# A helical minibinder for an Absicoccus DUF4430 protein

The target is a DUF4430 domain-containing protein from Absicoccus, and the sequence used here may be just one domain of it. The site combines a surface of β-strands with neighbouring loops.

Target sequence: MLNAKAESTAYKVITQDDIDVQTATVTNNGITIKLWKSGHVVNANIRQSGTVSKSGYNSGLATIPEGFRPIEQQLIYYTGIAGSSANGNGKWYIDTDGSVGDFSNTTGSIERNASATWITN

Starting binder, 79 residues: SDVDVDAMSIAELKAYAFEMLRRYVEVKGGVGEFERDMFAVIENVGAMTPAEQRDQLKEIVASLAKYIRRAEAKRRAAQ

Folding the sequences together gives this model.
Amino acid sequence: MLNAKAESTAYKVITQDDIDVQTATVTNNGITIKLWKSGHVVNANIRQSGTVSKSGYNSGLATIPEGFRPIEQQLIYYTGIAGSSANGNGKWYIDTDGSVGDFSNTTGSIERNASATWITN
Amino acid sequence: SDVDVDAMSIAELKAYAFEMLRRYVEVKGGVGEFERDMFAVIENVGAMTPAEQRDQLKEIVASLAKYIRRAEAKRRAAQ
């Protein structure tokens, strides 16, 4: 009884370290990924600019650093923008080993932007 | 693996990519959106030039080889 009662009234104090935000930025192949991590939650801002190399599957665009990698593959949809108009659709794949690829249905000079949230270890 | 993808014709490489995709689905236990996307690219690769077809199929095969190896390792660790 006493041990059970003592355990039921115990508290865990949340410290600054428990809520600190870790950050990282990855830049490669015209893609920029900004990462904010608090606890096991990662928020990402992904931007890719310039001439799209090809439609279809592209691998090896970037690598998410350890500590920020999702526990399951993430699919992050985007609409491409050329000037002031939407131009094409696609998605980024972010794999558990941090590999970043995409699947695009168009080519040309477009901007691609998205935000995403995922769980990390 | 001792498979030499550079020695394959495009038709052989396309068939190999489909087999690798089937094997990945089998090892991981299901079909997700990535697998459906890869199936569509492989199926429709003929719309590209021959050089583009080869490059696309090799890229897919390389990614699938990595994913299969990791899925197999994950299954072994879960035993």

The binder's helix 2 lies against the target's strand residues L75, Y77, K91, Y93 and F103. Helix 3 runs from the target's K54–S59 loop to its acidic D95 and D97, and both helices touch target Y57. Every structure and effect on binding here is a model's prediction, not a measurement. Swaps always refer to binder residues, and each variant is built from and compared with the current lead, the best design so far.

## Helix 3 and the target's K54–S59 loop

S63D makes the starting design far more likely to bind, by the model. Serine and aspartate both lie against target Y57 and hydrogen-bond to it, but a carboxylate may be the better partner for a tyrosine hydroxyl. Binder F34 and M38 also gain contact with target F103, while binder D37 loses target Y93. This variant becomes the current lead.

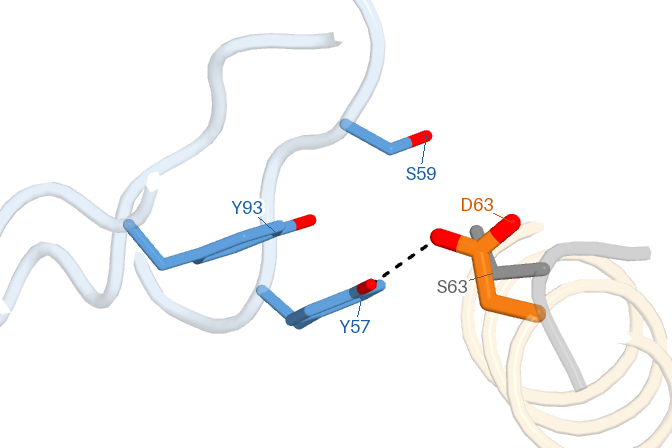
S63D near target Y57, S59 and Y93, with the old side chain in gray, the new one in orange and target residues in blue. The close-ups each come from a single predicted structure, whose polar contacts are dashed; the text goes by what most predictions agree on, which may be fewer bonds.

Q56A falls far behind in the prediction. The glutamine rests against target K54 and Y57 and hydrogen-bonds to the Y57 backbone, whereas alanine only grazes K54. Binder Y67 also loses its hydrogen bond to Y57, suggesting that Q56 helps hold this loop in place.

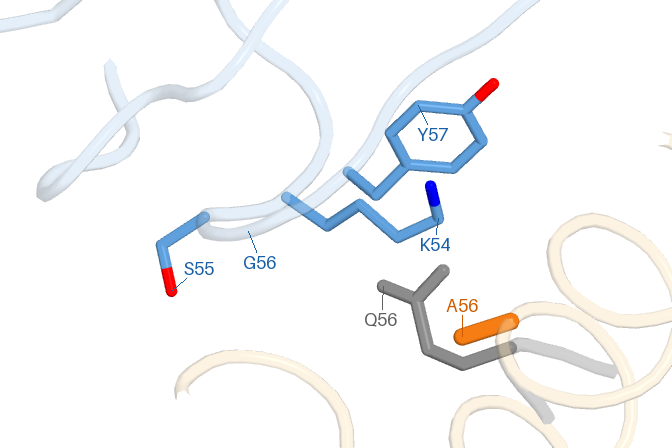
Q56A beside target K54, S55, G56 and Y57.

E59H with K66N is less likely to bind, by the model. Histidine keeps contact with target Y57 and S59 but gives up glutamate's salt bridge to K54 and its bond to the S59 backbone. Further along helix 3, asparagine loses lysine's salt bridges to target D95 and D97. Either loss of charge pairing could be responsible.

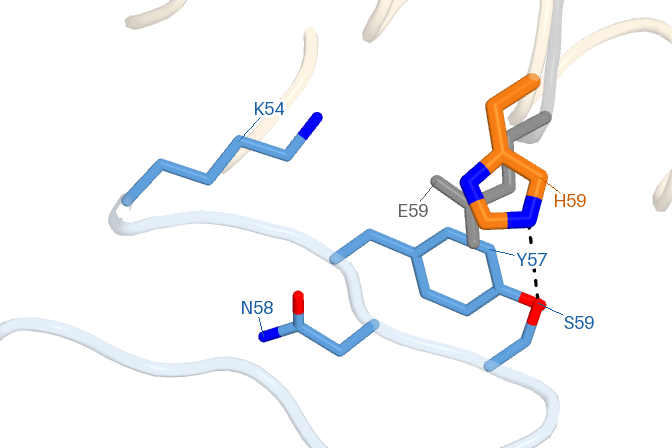
E59H with target K54, Y57, N58 and S59.

Q56V with K66Q comes out far behind in the prediction. Valine touches target K54 but cannot make the hydrogen bond to the Y57 backbone. Glutamine at 66 offers a neutral hydrogen bond to target D97 in place of the salt bridges. Given the alanine result, position 56 could account for much of the drop.

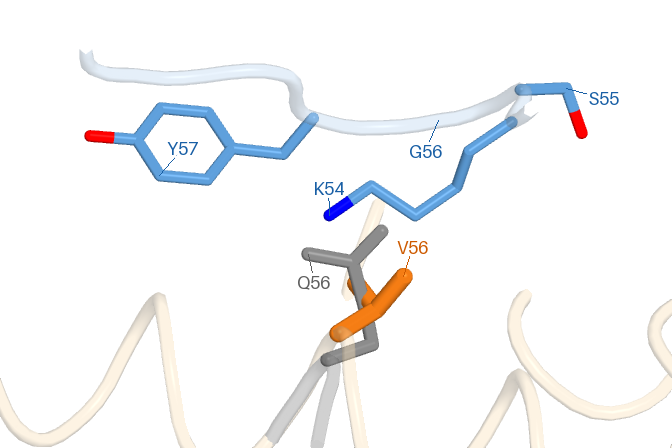
Q56V beside target K54, S55, G56 and Y57.

## Helix 2, the strand surface and the adjoining loop

Combining F34Y and Q56G leaves the design far less likely to bind, by the model. Binder F34 sits among target Y57, Y93 and F103; tyrosine adds a hydrogen bond to Y57 and contact with Q73, but leaves F103. Glycine at 56 makes no lasting contact and tends to weaken helices. With Q56 gone too, the tyrosine cannot be judged separately.

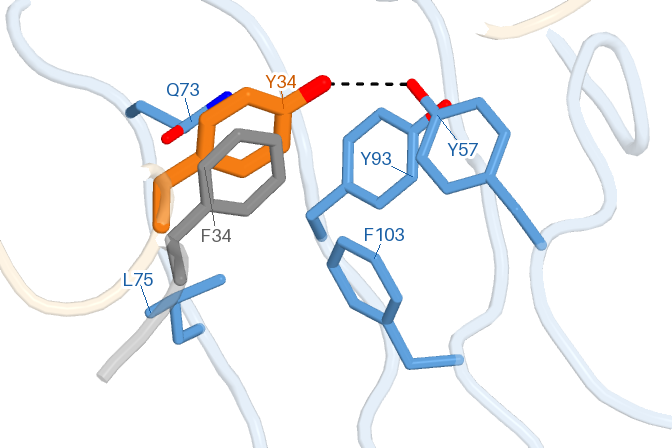
F34Y among target Y57, Q73, L75, Y93 and F103.

The prediction puts V41M with E59Y far behind the current lead. Methionine keeps valine's contacts with target G56 and F103 and extends to Y57. Tyrosine at 59 only brushes Y57, abandoning the salt bridge to target K54 and the hydrogen bonds to S59. That polar loss is a plausible cause, though methionine may contribute.

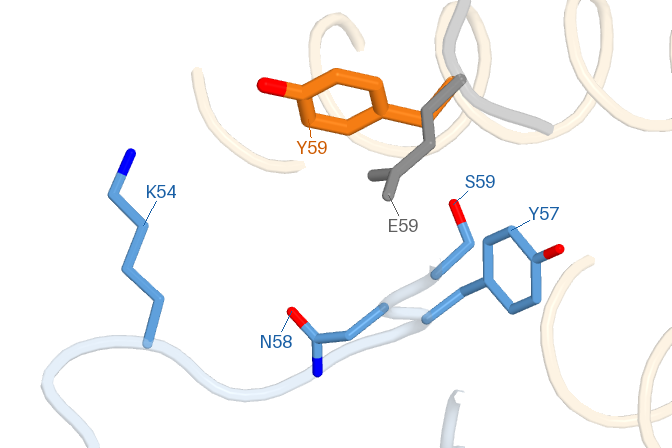
E59Y with target K54, Y57, N58 and S59.

V41L alone is far less likely to bind, by the model. Like methionine, leucine adds target Y57 to the G56 and F103 contacts, so no lost contact explains the result. The space may simply suit a compact side chain.

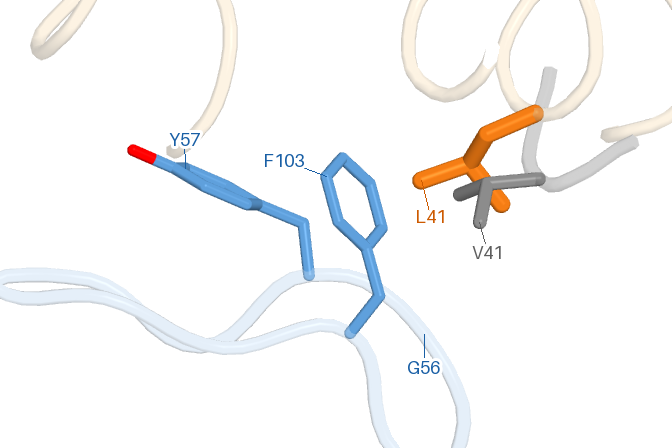
V41L against target G56, Y57 and F103.

E33Y comes out behind in the prediction. On helix 2, the glutamate lies against target L75, Y77 and K91, hydrogen-bonding to Y77 and pairing with the charge of K91. Tyrosine retains only L75, so its ring appears a poor exchange for those polar interactions.

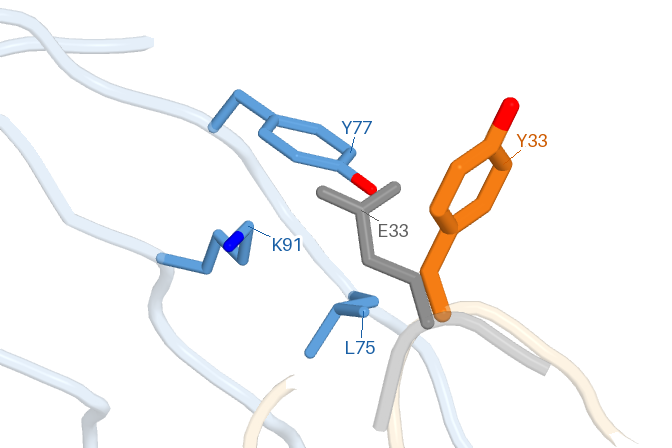
E33Y near target L75, Y77 and K91.

D37S with M48K comes out ahead in the prediction. Serine on helix 2 stays against target F103 and replaces the salt bridge to K91 with a hydrogen bond. In the binder loop after that helix, methionine only skims target S55, while lysine hydrogen-bonds to its side chain and backbone. Those new bonds may help, as may removing a charge beside the F103 ring, but neither swap is tested alone. Both carry forward in the current lead.

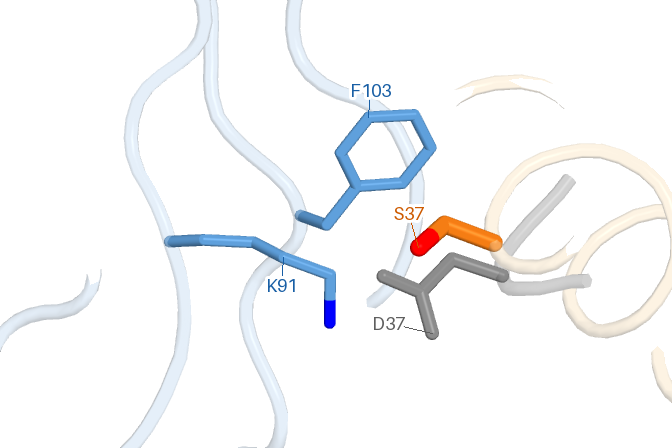
D37S next to target K91 and F103.

With F34A, the design is less likely to bind, by the model. The ring's contacts with target Y57, Q73, Y93 and F103 give way to alanine touching L75, and binder V41 loses F103. The phenylalanine probably fills space between the target's aromatic side chains that alanine leaves open.

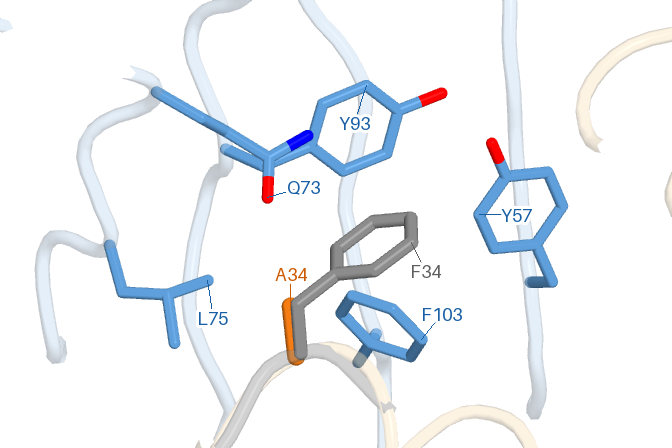
F34A among target Y57, Q73, L75, Y93 and F103.

## Around target S55, Y57 and F103

Q56D lands behind the current lead in the prediction. Aspartate forms a salt bridge with target K54 but loses glutamine's contact with Y57, including the backbone hydrogen bond. The new charge pair seems to compensate only in part.

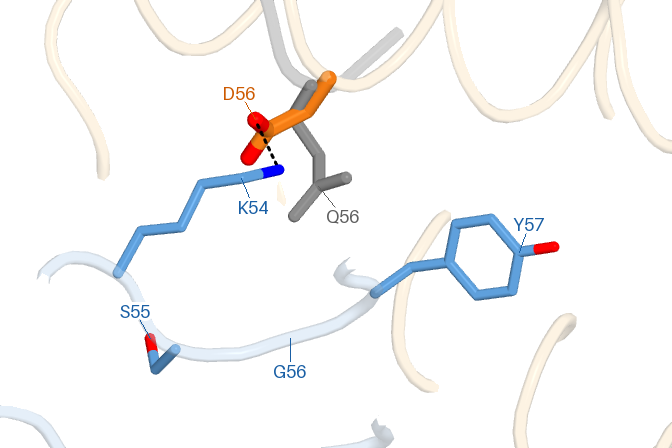
Q56D beside target K54, S55, G56 and Y57.

S37M with M38W is far less likely to bind, by the model, and the binder can no longer be placed reliably. In the current lead, S37 bonds to target K91, M38 touches Y57, and both meet F103. Enlarging these neighbours may overcrowd the face of helix 2, though no new contacts can be read.

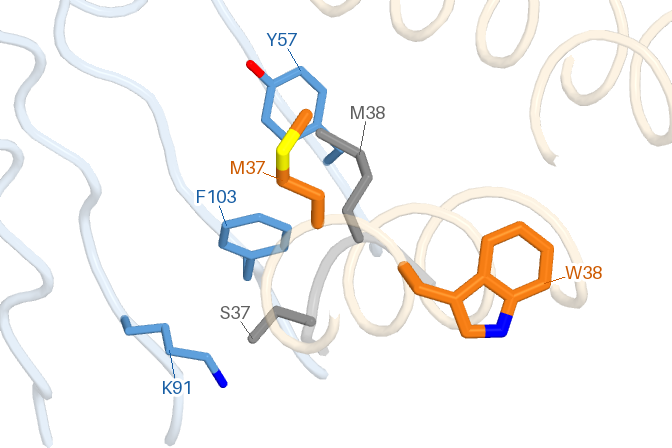
S37M and M38W laid onto the earlier design's pose, with target Y57, K91 and F103.

K48E with R70K finishes far behind in the prediction. Lysine at 70, on helix 3, preserves arginine's salt bridge to target D95. Glutamate at 48 loses the hydrogen bonds to target S55, and binder Q56 slips off the Y57 side chain. The contacts point toward position 48, without isolating it.

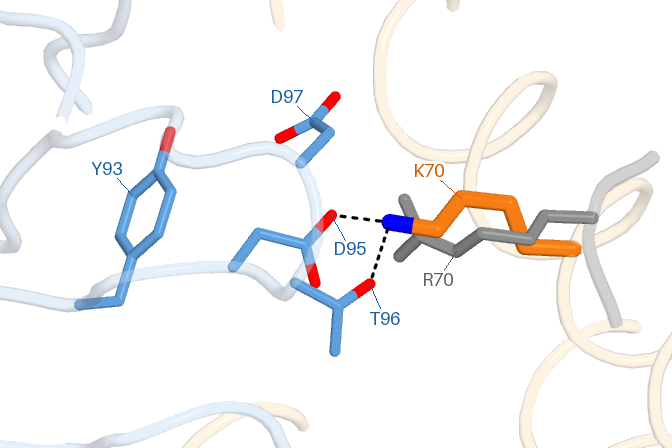
R70K near target Y93, D95, T96 and D97.

## Along helices 3 and 1

R70I is about as likely to bind as the current lead, by the model. Isoleucine gives up the salt bridge to target D95 and only grazes T96 and D97, while binder Y67 gains a hydrogen bond to D95. The salt bridge therefore looks dispensable, perhaps because Y67 compensates. The current lead keeps R70.

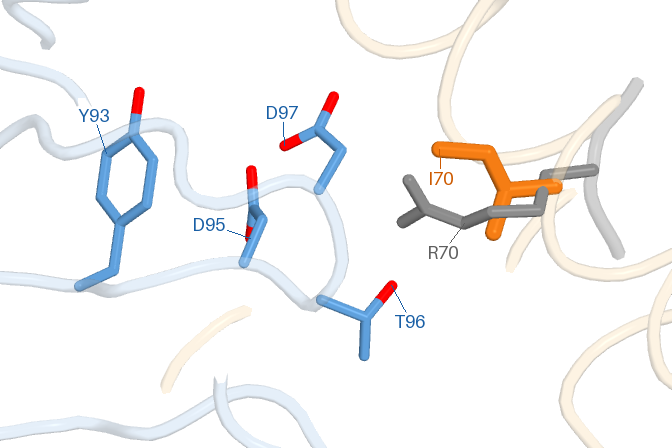
R70I near target Y93, D95, T96 and D97.

Y67N drops far behind in the prediction. The tyrosine on helix 3 hydrogen-bonds to target Y57; with asparagine, the model finds no dependable binding arrangement. The shorter side chain may lack the reach or bulk needed here.

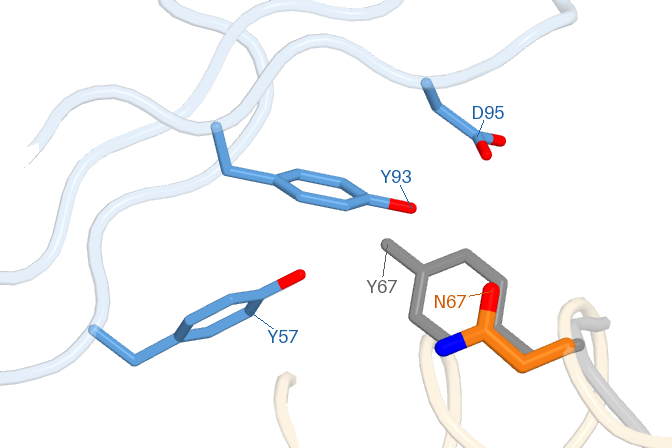
Y67N laid onto the earlier design's pose, with target Y57, Y93 and D95.

M20R is more likely to bind, by the model, and becomes the current lead. Neither residue at this helix 1 position makes lasting contact with the target, so the contacts do not explain the gain.

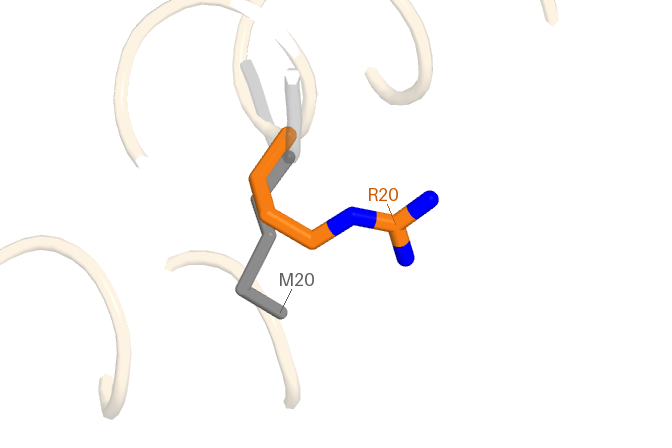
M20R, with no target residue close enough to be drawn.

K48H with Q56M comes out far behind in the prediction. Histidine touches target S55 without lysine's hydrogen bonds. Methionine lies along target K54, G56 and Y57 but cannot donate a hydrogen bond to the backbone, and binder F34 loses Y57. Contact alone seems insufficient along this loop, although the swaps' effects cannot be separated.

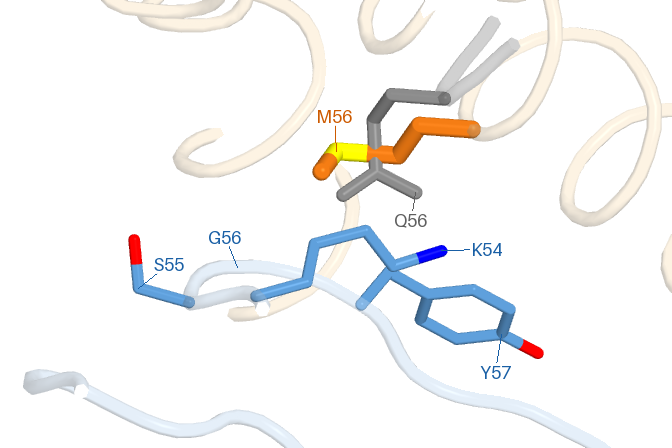
Q56M beside target K54, S55, G56 and Y57.

D63W makes the design far less likely to bind, by the model. Aspartate fits against target Y57 and hydrogen-bonds to it, whereas the tryptophan variant has no trustworthy placement. A position that accommodates serine and aspartate probably lacks room for so large a ring.

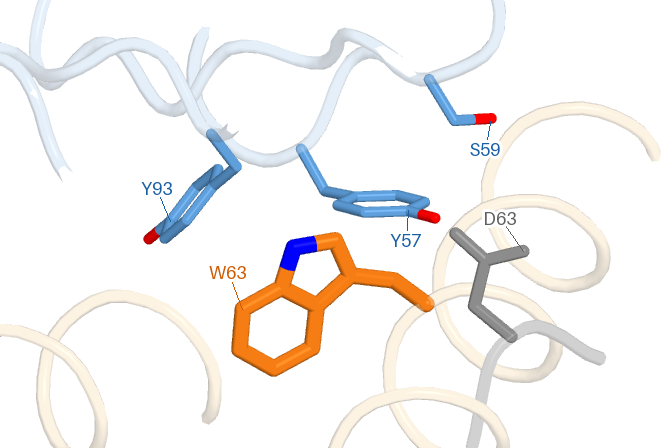
D63W laid near target Y57, S59 and Y93.

## The complete interface

The best design carries M20R, D37S, M48K and S63D. It comes out far ahead of the start in the prediction, with a confidently modelled interface.

Final binder: SDVDVDAMSIAELKAYAFERLRRYVEVKGGVGEFERSMFAVIENVGAKTPAEQRDQLKEIVADLAKYIRRAEAKRRAAQ

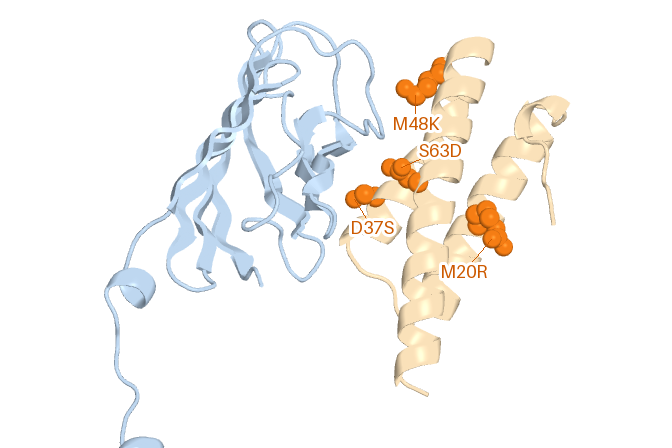
The final complex, with the target in pale blue, the binder in pale orange and side chains that differ from the start as orange spheres.

## What the target wants

The predictions favor a binder that surrounds target Y57. On helix 3, that means glutamine at 56 to hydrogen-bond to its backbone, with aspartate at 63 and tyrosine at 67 as further hydrogen-bond partners. On helix 2, phenylalanine at 34, methionine at 38 and compact valine at 41 form the hydrophobic contact with target Y57, Y93 and F103.

Around this centre, the model prefers glutamate to tyrosine at binder position 33, near target K91. Evidence from paired swaps also supports small, polar S37 by target K91, K48 bonding to target S55, E59 facing target K54 and S59, and K66 facing target D95 and D97. Binder position 70 tolerates losing its charge, and arginine at 20 is favored for reasons that remain unclear.

The changes to avoid, going by the predictions, are replacing Q56, shrinking F34 or Y67, and adding bulk at 41, at 63, or at 37 and 38 together. Along the target's K54–S59 loop, well-placed hydrogen bonds appear to matter more than extra contact area.